# A nanobody against the helices and strand of a DUF2203 protein

The site on this archaeal DUF2203 family protein posed a mixed chemical problem. Leucines and aromatic rings on its helices and an adjoining strand offered greasy surface to bury, but charged side chains and backbone polar groups lay among them, and those are costly to cover without a partner. All structures and binding effects described here were computed, not measured in a laboratory.

Target sequence: MEKTHLSLEEAEELITKIKPSIIKLMRINKVLLLLKSVRIEYDDPHMSMTYNLRKKKKLYKLSYDFYNLLDKLHTQGCLVRDLNRGEVDFHSMFDGREIMLCWQISEKNIRYWHEADGGRETKKPVSMLIKIRKRLI

Starting nanobody: EVQLQASGGGLVQPGGSLRLSCAASGIPILYADLSWYRQAPGKQREVVATIIYGIIEEYQDSVEGRFTISRDMAKNTVYLQMNSLKPEDTAVYFCNAKYKVRGRRDYWGQGTQVTVSS

The two are predicted to dock like this:
Amino acid sequence: MEKTHLSLEEAEELITKIKPSIIKLMRINKVLLLLKSVRIEYDDPHMSMTYNLRKKKKLYKLSYDFYNLLDKLHTQGCLVRDLNRGEVDFHSMFDGREIMLCWQISEKNIRYWHEADGGRETKKPVSMLIKIRKRLI
Amino acid sequence: EVQLQASGGGLVQPGGSLRLSCAASGIPILYADLSWYRQAPGKQREVVATIIYGIIEEYQDSVEGRFTISRDMAKNTVYLQMNSLKPEDTAVYFCNAKYKVRGRRDYWGQGTQVTVSS
């Protein structure tokens, strides 16, 4: 399983390219939830079956597009965390260890990071990466 | 690499409830179709509940209305809420994640025993 690791600069350049994809994922996710929540029952069983088949086909097509887009982003080093808030992580490396750079779609640039084994609740300012690197030199 | 850790099994009386948990490490479960399987002694492993494409929930007929599959994206965990338990639900329960990205790997958690008896 190969991962693309990005520098902070590379991840910031990627943001402008992937932002439309993240917005599309958020929209598809909302459409999928709406389609799942709507139920129509007909007295005629044939009409109910036809409705349910059409709904299932649409759900599968949207889900297929959703997963293809997720896979494409992951290949570029972008890992989607939360589609309600538009939160993504980028695979990165610092001082020989794997970290995650944290971005939210409402933010202009990447401001936070966390350890690869941590959650976004453990995020820290990227300024700490600059300070840590400087002290090691 | 993904690792699945299932828990929450136990002994319960008929009509009781249990909640199984399966915590995933590594790639987020957003990227996976998630299932609970069960295997009773002397029987083949069977699917009980599935989240397909992140949204579509499918259930075995015998558990529909009683069991609910759900997930918590913040904890990267999938759950099986089991209500109105019957002796026929006695089995070892397994979580499964079929990742839909790069490598398309199929991961299994360790089994957790559920026993429903008077």

Numbering runs sequentially along each chain, not by an antibody scheme. Every swap was made in the binder, and each mutant was compared with the template, the best design up to that point.

## The V80 patch and the K36 face

The first mutant carried L30I, Y31D and K100H, and its predicted association was strongly disfavored relative to the template. It had no reliable pose. In the template, binder L30 lay against target F66, L70, V80 and L83, binder Y31 hydrogen-bonded to the target's V80 backbone, and binder K100 rested on target Y67. A short, charged aspartate seemed ill suited to replace Y31, though blame could not be assigned.

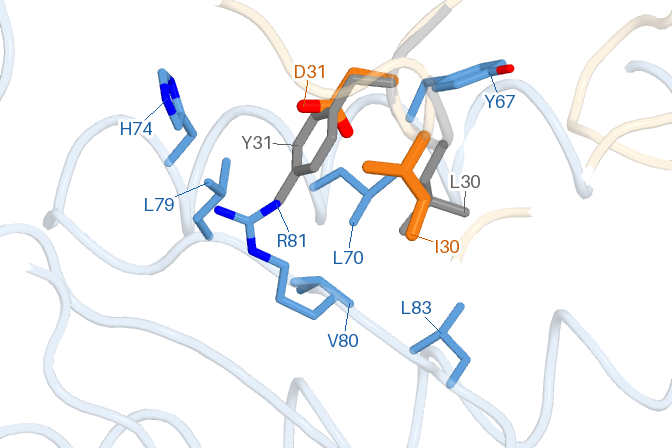
L30I and Y31D laid onto the earlier pose near target L70, L79 and V80, with old side chains gray, new ones orange and target residues blue. The close-ups each come from a single predicted structure, whose polar contacts are dashed; some don't hold up in repeat predictions, and the text doesn't count them.

Computationally, the mutant with I55L, E58L and K100E bound far less well than the template. Binder I55 had touched target L32, L33 and K36, while binder E58 only grazed target K56. Reversing the charge at 100 was the most drastic change chemically, but without a trustworthy pose the cause stayed open.

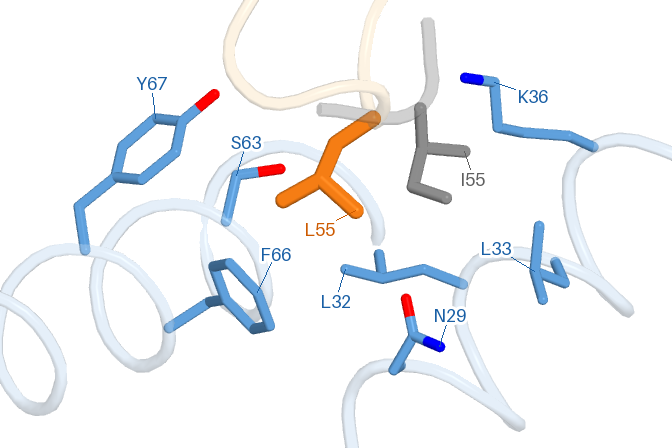
I55L beside target L32, L33 and K36.

Following L30F, K100L and R102N, the binder was predicted to bind much more weakly. It could not be placed with confidence. Phenylalanine may have been too bulky for the patch under binder L30, but the swaps also altered the residue on target Y67 and binder R102, whose backbone had hydrogen-bonded to target D71.

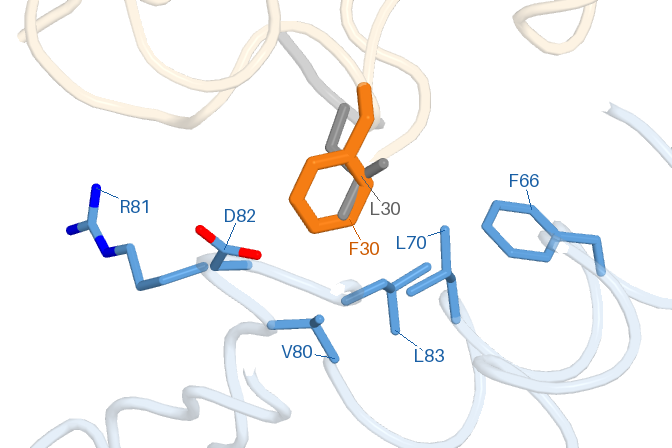
L30F among target F66, L70, V80 and L83.

The P28L, I55F and V101F mutant was a better predicted binder and became the template. Binder L28 kept the proline's contacts with target L79 and R81. Binder F55 retained target L32 and the backbone hydrogen bond to K36, trading L33 for F66. Binder F101 lay against target L70 and D71, where valine had only skimmed D71 and H74. Larger hydrophobic side chains plausibly buried more surface, outweighing the backbone hydrogen bonds lost from binder G54 and R102.

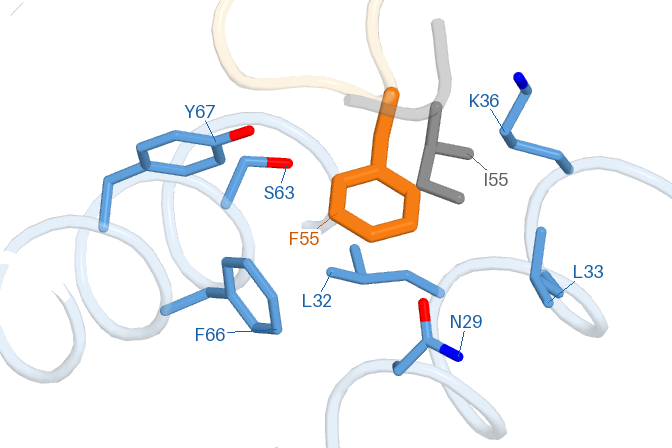
I55F beside target L32, K36 and F66.

## Along the helix bearing F66 and Y67

Together, Y31T, Y53W and F55Y heavily disfavored binding in the prediction. Binder W53 added target Y64 to its S63 and Y67 contacts. Binder Y55 gained a hydrogen bond to target N29 but lost the one to K36. Binder T31 made no lasting contact, giving up target L70, H74, L79 and the V80 backbone bond, probably because threonine was too short.

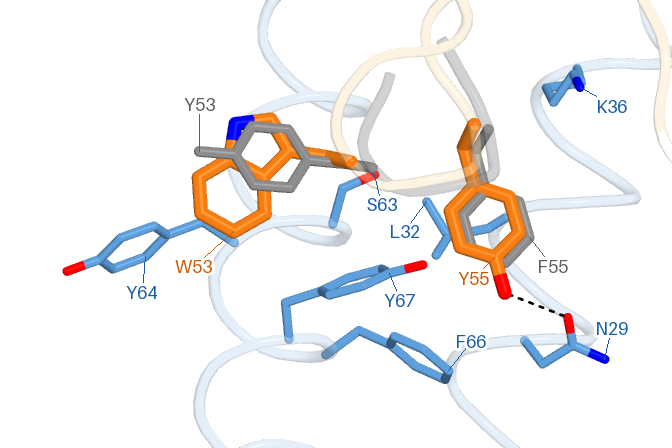
F55Y and Y53W near target N29, K36, S63 and Y67.

With Y31F, K100L and F101Y, modelled association fell far below the template's. No dependable pose emerged. Phenylalanine at 31 lacked the hydroxyl for bonding to the target's V80 backbone, while tyrosine at 101 added one near target L70 and D71. Either could have mattered, as could losing the lysine.

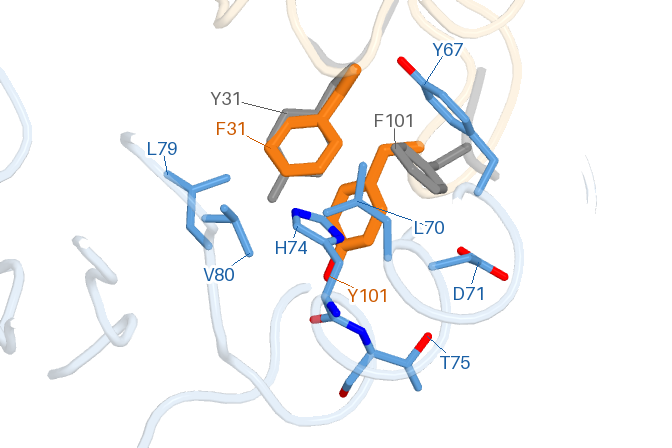
Y31F and F101Y laid onto the earlier pose near target L70, D71 and V80.

In the calculations, the Y53L, G54N and R102D mutant compared favorably with the template and replaced it. Binder L53 kept target S63 and Y67 and added Y64. Binder N54 reached target F66, whereas glycine had merely brushed Y67. Binder D102, like the arginine, hardly met target M1. Nearby, binder K100 formed a salt bridge with target D71, and binder F101 exchanged target L70 for H74. A closer fit along the helix and the new charge pair may both have helped.

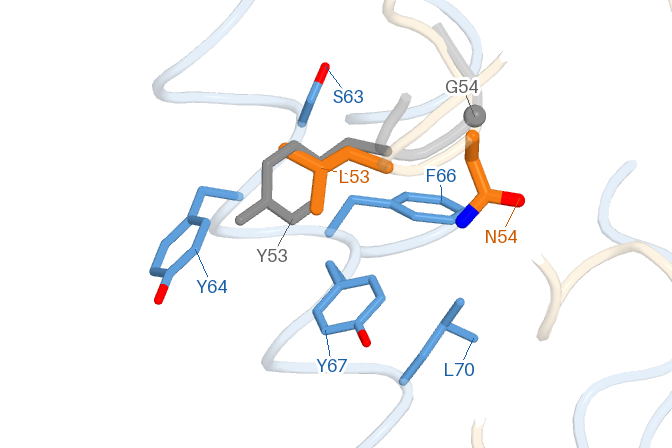
Y53L and G54N along target S63, Y64, F66 and Y67.

After Y31M, N54V and F55Y, predicted binding was much weaker. Binder V54 added target Y67, and binder Y55 hydrogen-bonded to target N29 while keeping its bond to K36. Binder M31, however, held only target L70 and H74, losing L79 and the V80 backbone bond, and binder L30 came off target F66. The gains in CDR2 apparently could not offset the losses in CDR1.

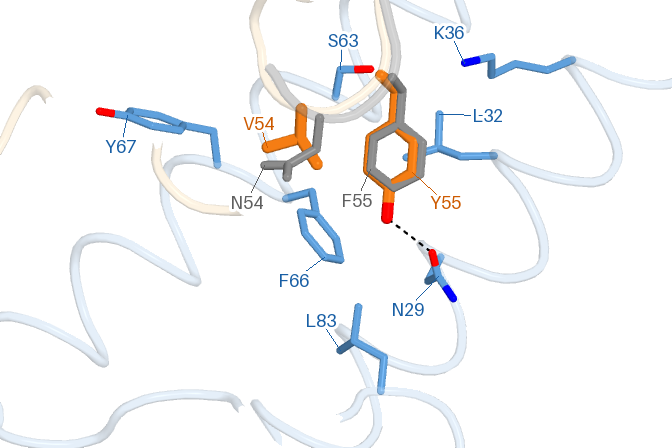
F55Y and N54V near target N29, K36, F66 and Y67.

The mutant bearing L30Q, F55H and F101K was computed to be a far poorer binder. Its pose shifted: binder H55 left the target's L32 and K36 for F66, L70, V80 and L83, the patch CDR1 had occupied. Binder Q30 and K101 found no stable partners, and the salt bridge to target D71 disappeared. Making these hydrophobic positions polar probably removed what had held the orientation.

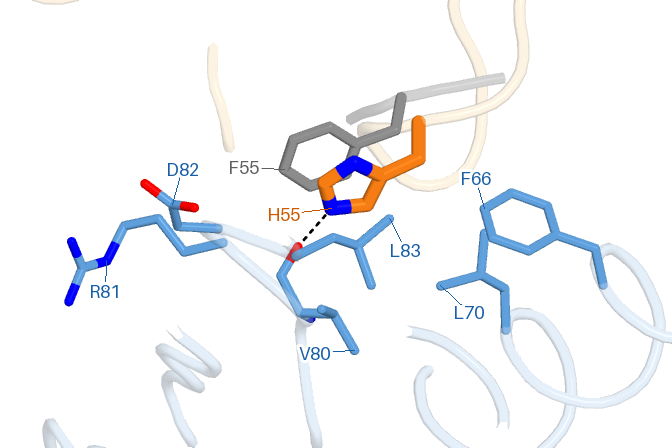
F55H, with the old binder laid onto the new pose, near target F66, L70, V80 and L83.

The pairing of L53F and N54F in CDR2 was predicted to disfavor binding greatly. Binder F53 scarcely reached target S63, abandoning the leucine's contacts with Y64 and Y67, and binder F54 touched only target F66, as asparagine had. Binder F55 also lost target S63, although binder K100 gained a hydrogen bond to target Y67. Adjacent rings may have crowded the loop.

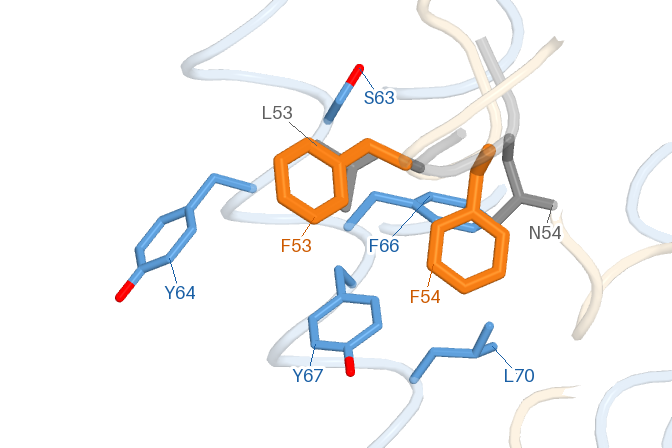
N54F and L53F near target S63, F66 and Y67.

## CDR1, CDR3 and the surface around L70

For the mutant with A32L and K98L, predicted association was favored over the template, so both swaps were carried forward. Neither position touched the target consistently, before or after. Yet binder F101 gained target Y67, L70 and D71, while binder K100 lost its salt bridge to D71. The leucines may have supported the loops from within the nanobody, an indirect effect that the contacts could not establish.

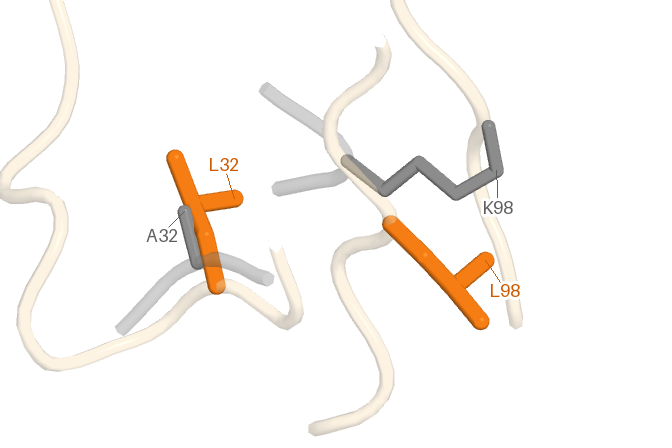
A32L and K98L, with no target residue close enough to be drawn.

Computationally, the L30I, Y31F and D102S mutant bound much less favorably than the template. Binder I30 kept target L70 but lost F66, V80 and L83, suggesting that the position of the side chain's branch mattered. Binder F31 preserved the ring contacts but not the hydrogen bond to target V80. Binder S102 lost the aspartate's hydrogen bond to target H74 and only grazed M1. Each modest swap thus gave something up.

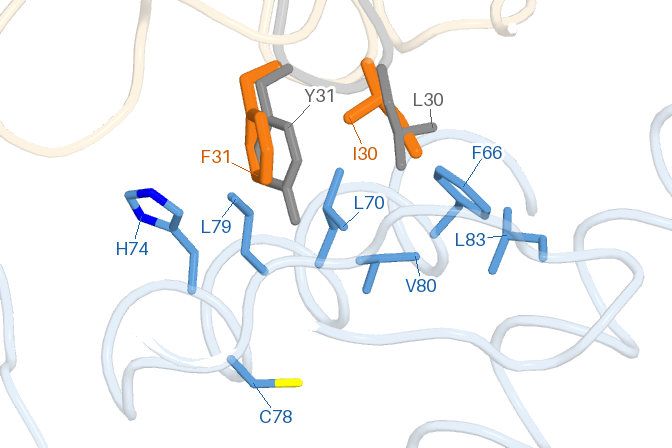
Y31F and L30I near target F66, L70, L79 and V80.

## The CDR2 loop and its neighbors

Following N54F and G103Y, binding was expected to be much weaker. Binder F54 spread from target F66 onto Y67 and L70, but binder L53 lost target S63 and binder F101 lost target L70. Binder Y103 made no regular contact, where glycine had brushed target M1. The ring at 54 may have disturbed its neighbors, or CDR3 may have needed glycine's flexibility.

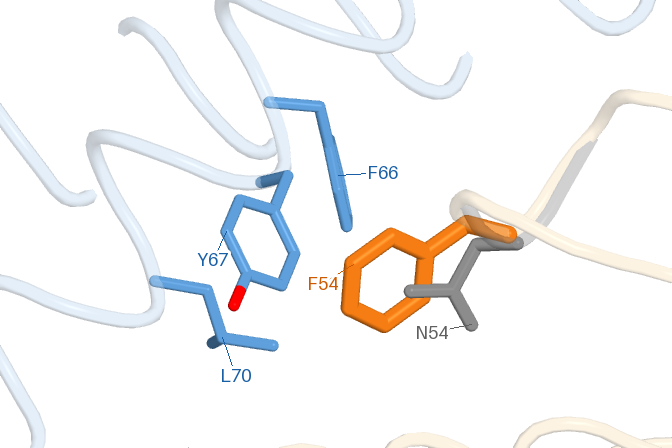
N54F against target F66, Y67 and L70.

The Y31P, F55R and D102Y mutant was a far worse binder in the model. Its placement was uncertain. Proline could not supply the tyrosine's bond to target V80, arginine brought positive charge to a position that had lain against target L32, L33 and K36, and the aspartate bonded to target H74 was gone. Any of these might have been costly.

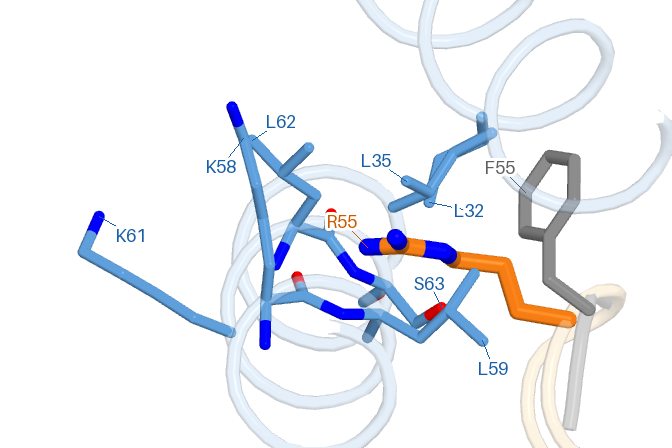
F55R laid onto the earlier pose, with target L32, L35, L59 and L62.

Combining L28F, Y31E and E57Q sharply disfavored predicted binding. No credible pose was found. Binder L28 had lain against target L79 and R81, and binder E57 had formed a salt bridge with target K36, which neutral glutamine could not reproduce. Glutamate at 31 also put a charge where a ring had covered target L70 and L79.

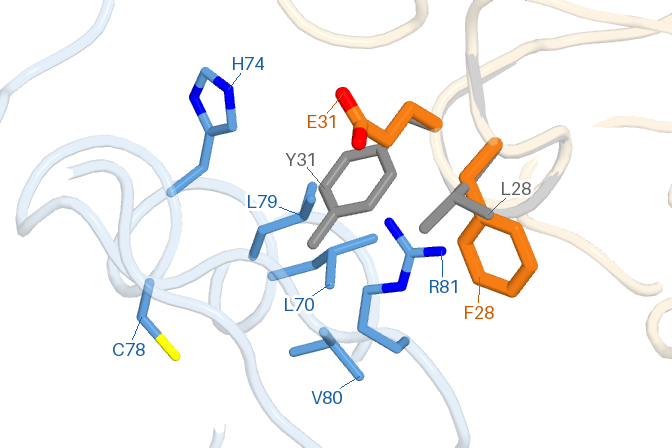
Y31E and L28F laid onto the earlier pose near target L70, L79, V80 and R81.

With L53G, I56V and E58M, computed association was strongly disfavored. Binder G53 lost target S63 and only skimmed Y67. Binder V56 kept target Y60 but no longer reached L59 or S63, and binder M58 lost the glutamate's hydrogen bond to Y60. Binder F55 also slipped off target N29. Trimming the side chains probably left this stretch of helix poorly covered.

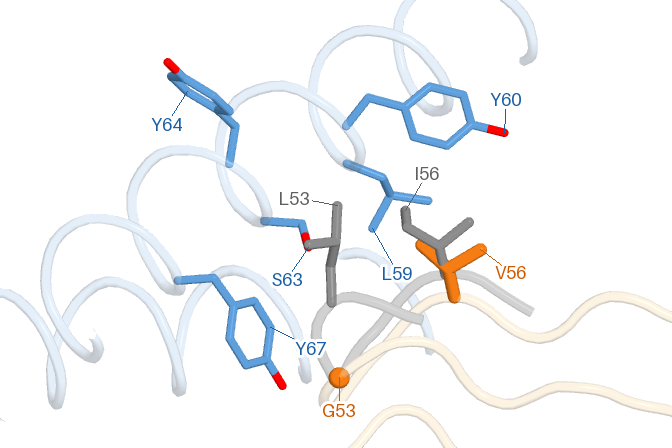
I56V and L53G along target L59, Y60, S63 and Y67.

In the prediction, the L30K, N54Y and D102Q mutant compared very unfavorably with the template. It had no well-defined pose. Lysine at 30 would have put a charge on the target's greasy V80 patch, a likely penalty, although the mutant also added bulk beside target F66 and replaced the aspartate bonded to target H74.

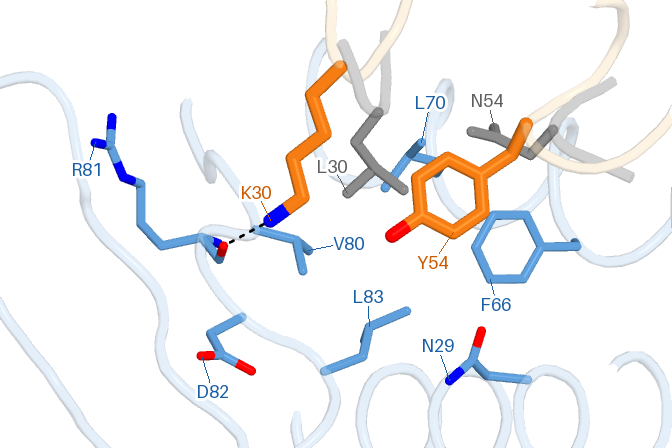
L30K and N54Y near target F66, L70, V80 and L83.

## What the target wants

The best design carried P28L, A32L, Y53L, G54N, I55F, K98L, V101F and R102D. It was predicted to bind far better than the starting nanobody, with a confidently modelled interface.

Its sequence: EVQLQASGGGLVQPGGSLRLSCAASGILILYLDLSWYRQAPGKQREVVATIILNFIEEYQDSVEGRFTISRDMAKNTVYLQMNSLKPEDTAVYFCNALYKFDGRRDYWGQGTQVTVSS

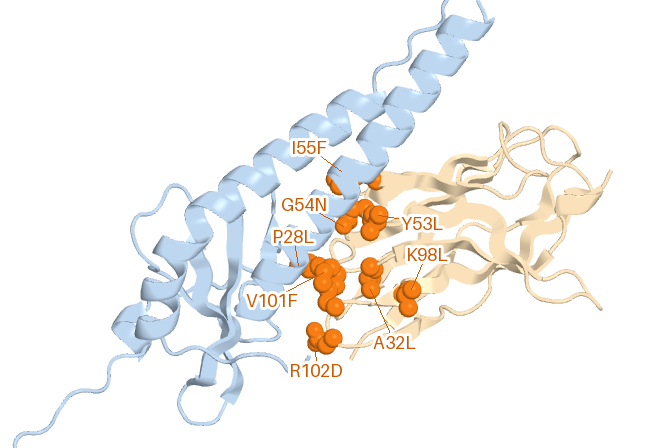
The whole final complex, with the target pale blue, the binder pale orange and side chains that differ from the start as orange spheres.

The predictions favored hydrophobic anchors of a particular shape. In CDR1, these were leucine at 30 on the target's F66, L70, V80 and L83, tyrosine at 31 bonded to its V80 backbone, and leucine at 28 over its L79 and R81. In CDR2, phenylalanine at 55 spanned target L32, K36 and F66, while leucine at 53, a compact asparagine at 54 and isoleucine at 56 covered the helix from target L59 to Y67. In CDR3, phenylalanine at 101 lay over target Y67, L70 and D71, possibly aided by the leucines at binder 32 and 98.

Polar partners completed the modelled interface: binder E57 with target K36, binder E58 with target Y60, and binder Y99 and D102 with target H74.

The predictions argued against replacing binder L30 or Y31, even conservatively, against polar or charged groups at 55 and 101, and against rings at 54 or trimming at 53 and 56. Mutants that replaced binder K100 also fared badly, although it made no steady contact in the best design. Because swaps always came in groups, these preferences remained inferences about each position.